# A nanobody against a cyanobacterial DUF86 protein

The site on this DUF86 domain-containing protein from Cyanophyceae is mostly helical and mixes nonpolar side chains with amides and charges of both signs. A binder has to cover the greasy parts without stranding the polar groups between them.

Target sequence: MPSREFELRIQDMLTEIEVVEDTVKDLNFETFAQNQQALRVILYGLAVIGEAVAKTIDELETQDSNIPWRQIRGLRNMVIHEYFRVDLVLIWQTIQEDLPMLKESLLHIQNNLRDTK

Starting nanobody: QVQLQESGGGLVQAGGSLRLSCAASGRILLGFDMGWFRKAPGKEREFVAAIAWFDGSTYYADSVKGRFAFSRDNAKNTVYLQMNSLKPEDTAVYYCVANEDFLIEDLIAGRDVYWGQGTQVTVSS

Every structure and effect on binding described here comes from computation, not experiment. Numbering is sequential along each chain, not by an antibody scheme. Each candidate makes a swap in the current lead, the best binder so far.

1. Gly31→Glu alters a CDR1 residue whose backbone hydrogen-bonds to target Gln71. Here the swap lowers predicted binding. No reliable pose emerges, but a side chain may crowd the loop or restrict its shape.

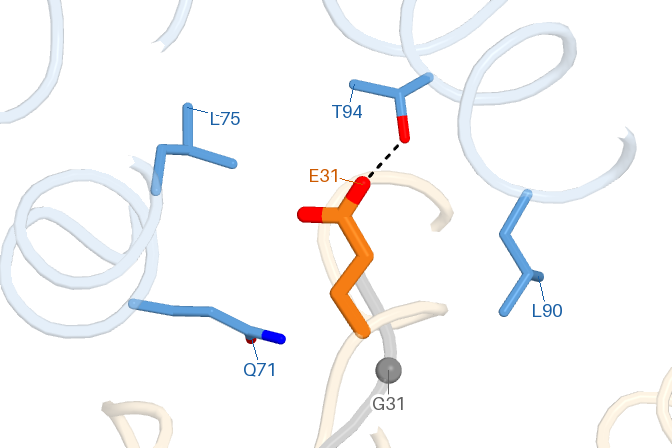
Gly31→Glu near target Gln71, Leu75 and Thr94, with the old residue gray, the new one orange and the target's blue. In every panel, a dashed line is a polar contact in that particular model; a bond that most other predictions lack is treated as absent in the text.

2. Leu29→Tyr replaces a CDR1 leucine that rests against target Pro68, Ile72 and Asp98, its backbone bonded to Gln71. Once it is made, the binder is expected to grip more loosely than the current lead. Its placement is uncertain; this largely nonpolar patch may not accommodate a hydroxyl.

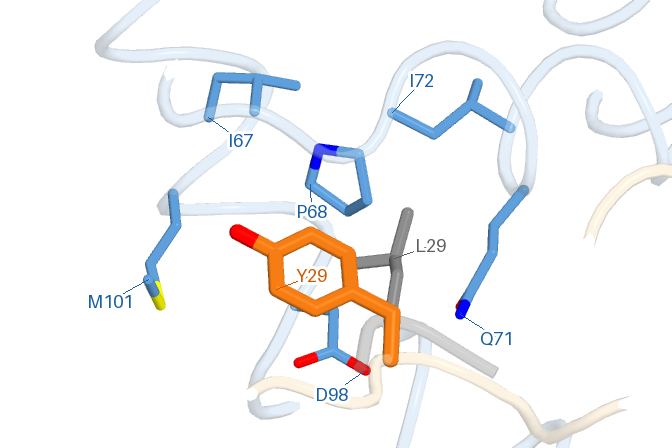
Leu29→Tyr near target Pro68, Ile72 and Asp98.

3. Phe102→Leu removes a CDR3 ring lying over target Gly74. Within the binder, the change does not appreciably alter predicted affinity, and it is not kept. Leucine touches target Gly74 and Leu75, suggesting that nonpolar cover is enough without a ring.

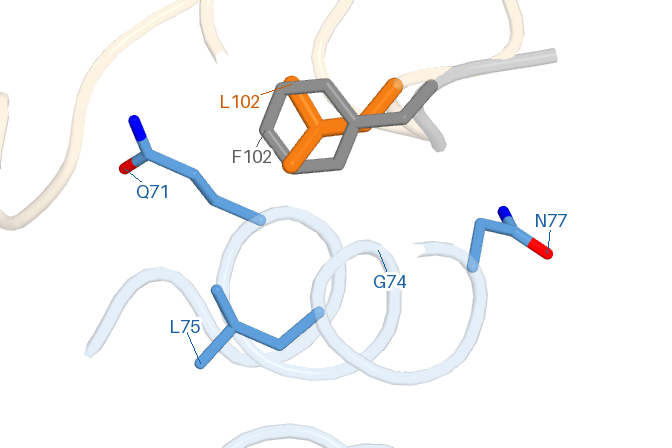
Phe102→Leu near target Gly74 and Leu75.

4. Glu100→Arg reverses a CDR3 charge lying against target Arg70 and Gln71. With this variant, the binder is predicted to bind more loosely. The model finds no dependable pose, though repulsion from target Arg70 is a plausible cause.

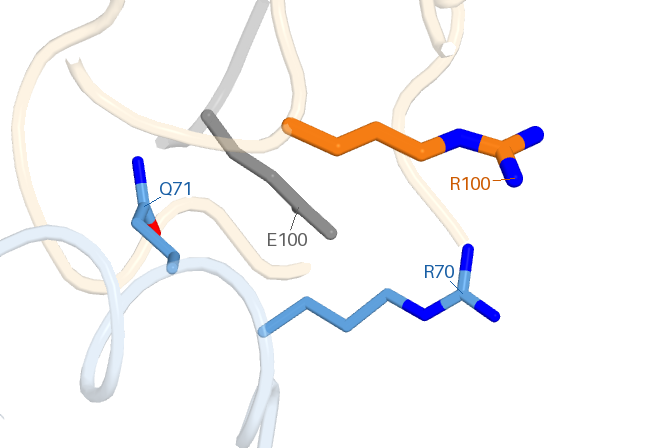
Glu100→Arg laid onto the earlier design's pose, beside target Arg70 and Gln71.

5. Phe32→His changes a CDR1 ring that leans on target Gln71. What the swap does is reduce modelled binding. The new contacts are unresolved; a smaller, more polar ring may support the loop less well.

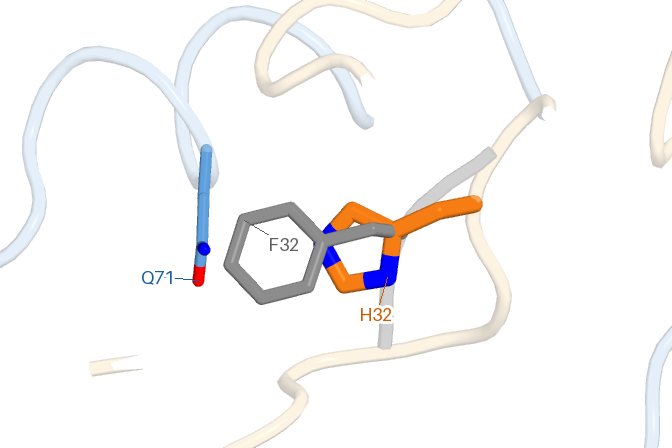
Phe32→His beside target Gln71.

6. Leu30→Pro replaces a CDR1 residue that contacts target Leu75 and Thr94 and bonds through its backbone to Gln71. In silico, affinity declines relative to the current lead. No trustworthy pose results, but proline's constrained backbone and missing amide hydrogen could disrupt the loop's bonding.

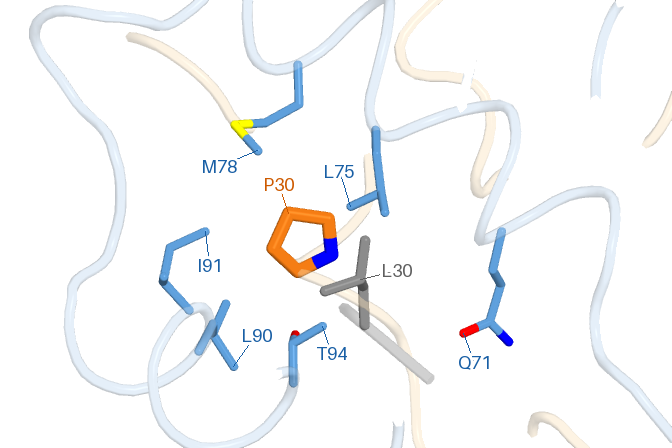
Leu30→Pro near target Gln71, Leu75 and Thr94.

7. Asp101→Glu lengthens a CDR3 acid that forms a salt bridge with target Arg73 and a backbone hydrogen bond with Asn77. Here the swap raises predicted binding, and this candidate becomes the current lead. Glutamate keeps both links and also pairs with target Arg70, probably thanks to its longer reach. Elsewhere, binder Asn74 meets target Leu90, while binder Glu100 leaves target Gln71.

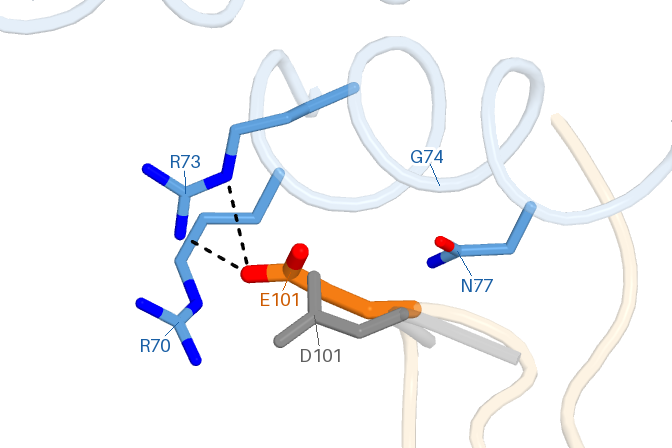
Asp101→Glu near target Arg70, Arg73 and Asn77.

8. Ile28→Leu reshapes a CDR1 side chain that only grazes target Pro68 and Gln71. Once it is made, the binder is expected to grip about as tightly as the current lead, which stays. Leucine is equally peripheral, which may explain the tie, although binder Arg27 and Phe54 lose contact with target Pro68 and Val86, respectively.

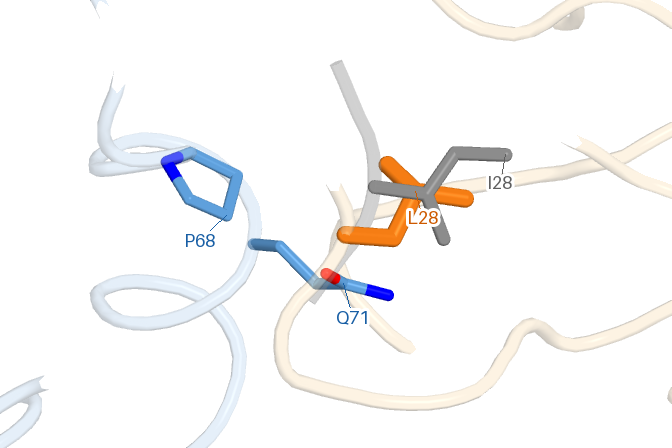
Ile28→Leu near target Pro68 and Gln71.

9. Leu29→Phe enlarges the side chain now nestled against target Pro68, Ile72, Asp98 and Met101. The change leaves computed affinity about level, so leucine stays. The ring keeps those contacts and reaches target Leu102, while binder Phe54 and Glu100 also gain packing, all without evident benefit. Since a ring fits, tyrosine's trouble probably lies in its hydroxyl.

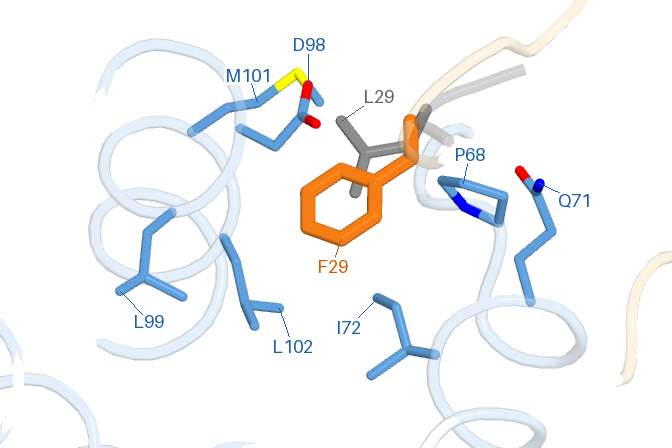
Leu29→Phe near target Pro68, Ile72, Met101 and Leu102.

10. Gly31→Leu adds nonpolar bulk where the binder's backbone bonds to target Gln71. With this variant, the binder is predicted to bind more loosely. Leucine merely brushes target Gln71 and Thr94, binder positions 30 and 31 lose their backbone bonds to Gln71, and binder Leu29 slips off target Pro68. The bulk seems to displace the loop, and new packing elsewhere does not compensate.

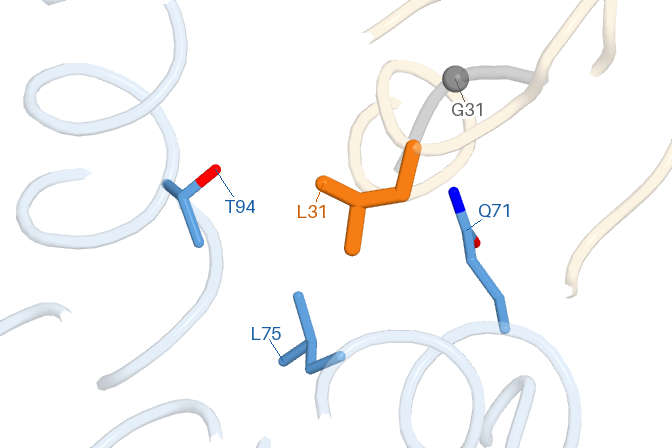
Gly31→Leu near target Gln71, Leu75 and Thr94.

11. Leu30→Ile moves the branch point of a side chain touching target Gln71, Leu75 and Thr94. What this does, basically, is boost predicted binding, so it joins Glu101 in the current lead. Isoleucine retains only the Leu75 contact and the backbone bond to Gln71. Binder Arg27 gains hydrogen bonds to target Ile67 and Gln71, and binder Phe54 shifts from target Val86 to Leu75, though binder Gly31 loses its bond. The benefit may come from the loops resettling.

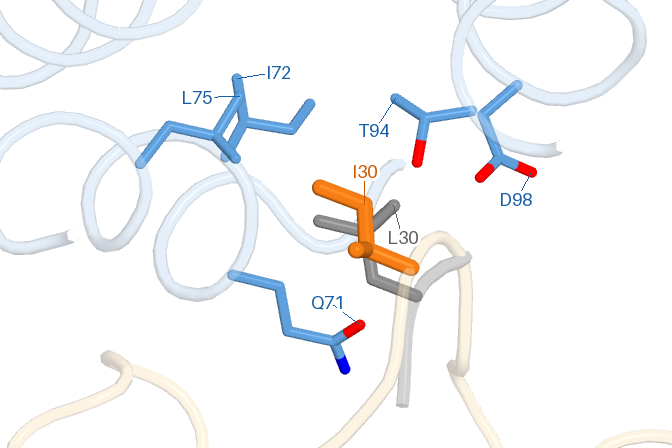
Leu30→Ile near target Gln71, Leu75 and Thr94.

12. Phe54→Ser removes a CDR2 ring seated among target Leu75, Met78 and Ile91. In silico, affinity falls far below that of the current lead. Serine keeps the backbone bond to target Asp87, touches Met78 and hydrogen-bonds to Glu82, but that apparently cannot replace the buried nonpolar surface. Binder Asp55 also ends up near the like charge of target Glu82.

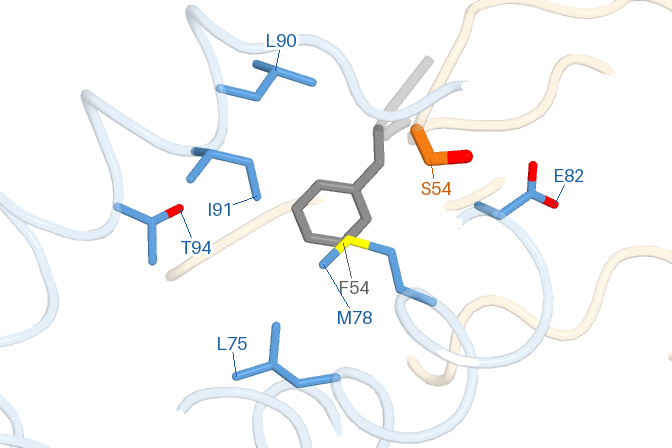
Phe54→Ser near target Leu75, Met78, Glu82 and Ile91.

13. Ala52→Leu enlarges a CDR2 residue with no lasting target contact. Here the swap sharply lowers predicted binding. No reliable pose emerges and contacts do not explain the loss; the bulk may distort the loop carrying binder Trp53 and Phe54.

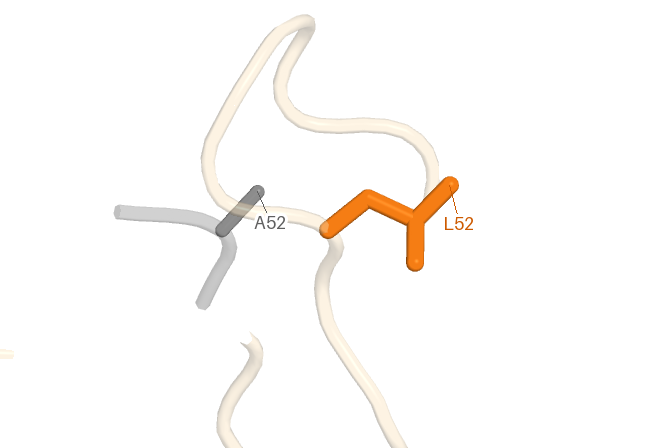
Ala52→Leu, with no target residue close enough to draw.

14. Gly31→Asp puts a short acid where glycine now only skims target Gln71. Once it is made, the binder is expected to grip far more loosely than the current lead. The pose is uncertain, but crowding or lost backbone freedom would also fit the glutamate and leucine results.

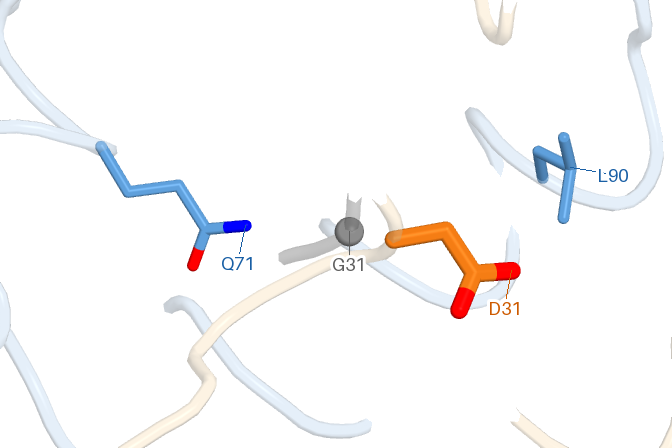
Gly31→Asp near target Gln71 and Leu90.

15. Gly31→Thr places a small, neutral, branched side chain at the same light contact with target Gln71. Within the binder, the change greatly decreases predicted affinity. Again no pose is convincing. Acidic, nonpolar and neutral polar replacements all lose, suggesting that the side chain's presence matters more than its chemistry.

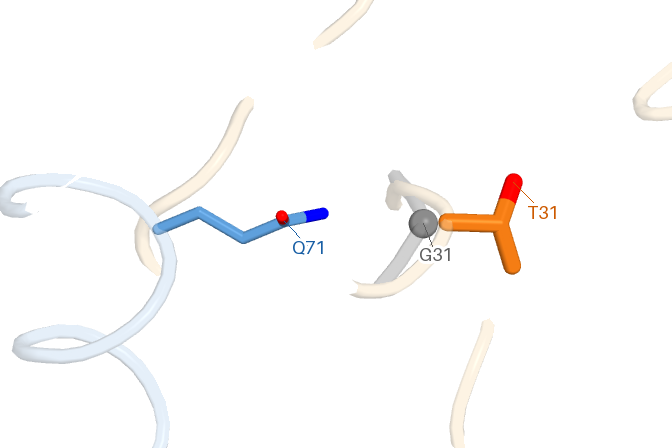
Gly31→Thr beside target Gln71.

16. Asp55→Ser neutralizes a CDR2 residue that rests on target Arg85 but no longer forms its starting salt bridge there. Once this variant is adopted, the binder is predicted to bind far more tightly, and it becomes the current lead. Serine still touches Arg85, and shedding a negative charge near target Glu82 and Asp87 may relieve repulsion. Binder Gly31 regains its bond to target Gln71, and binder Ile30 meets target Gln71 and Asp98. In exchange, binder Arg27 and Phe32 lose links to Gln71, and binder Ser57 its bond to Arg85.

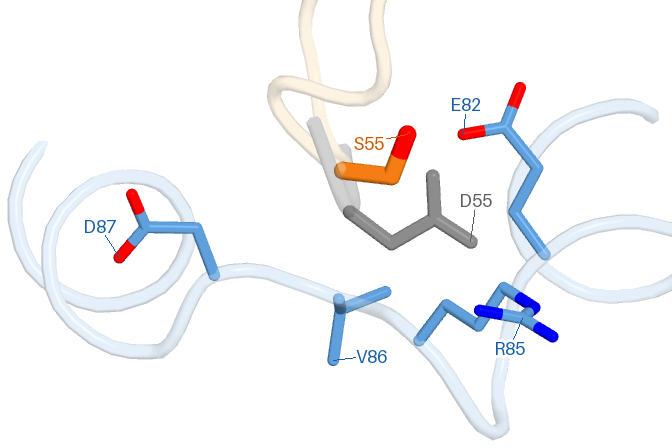
Asp55→Ser near target Glu82, Arg85 and Asp87.

The best design overall is Leu30→Ile/Asp55→Ser/Asp101→Glu, which has a confidently modelled interface and far better predicted binding than the start.

Final nanobody: QVQLQESGGGLVQAGGSLRLSCAASGRILIGFDMGWFRKAPGKEREFVAAIAWFSGSTYYADSVKGRFAFSRDNAKNTVYLQMNSLKPEDTAVYYCVANEEFLIEDLIAGRDVYWGQGTQVTVSS

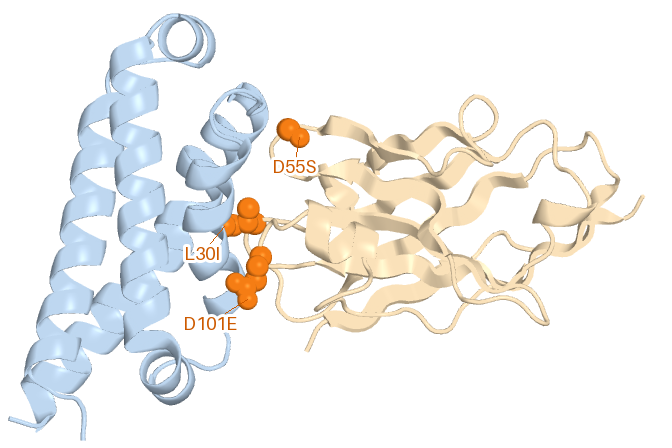
The final complex, with the target pale blue, the binder pale orange and side chains that differ from the start as orange spheres.

The predictions favor a CDR1 whose backbone hydrogen-bonds to target Gln71, with leucine or phenylalanine at binder position 29, isoleucine at 30, glycine at 31 and phenylalanine over histidine at 32. In CDR2 they favor a small residue at 52, neutral serine at 55 and a large nonpolar ring at 54 to cover target Leu75, Met78, Leu90 and Ile91. In CDR3 they favor glutamates at 100 and 101, facing target Arg70 and Arg73, and accept either phenylalanine or leucine at 102. They argue against giving the binder tyrosine at 29, proline at 30, a side chain at 31, bulk at 52, a small polar residue at 54 or positive charge at 100.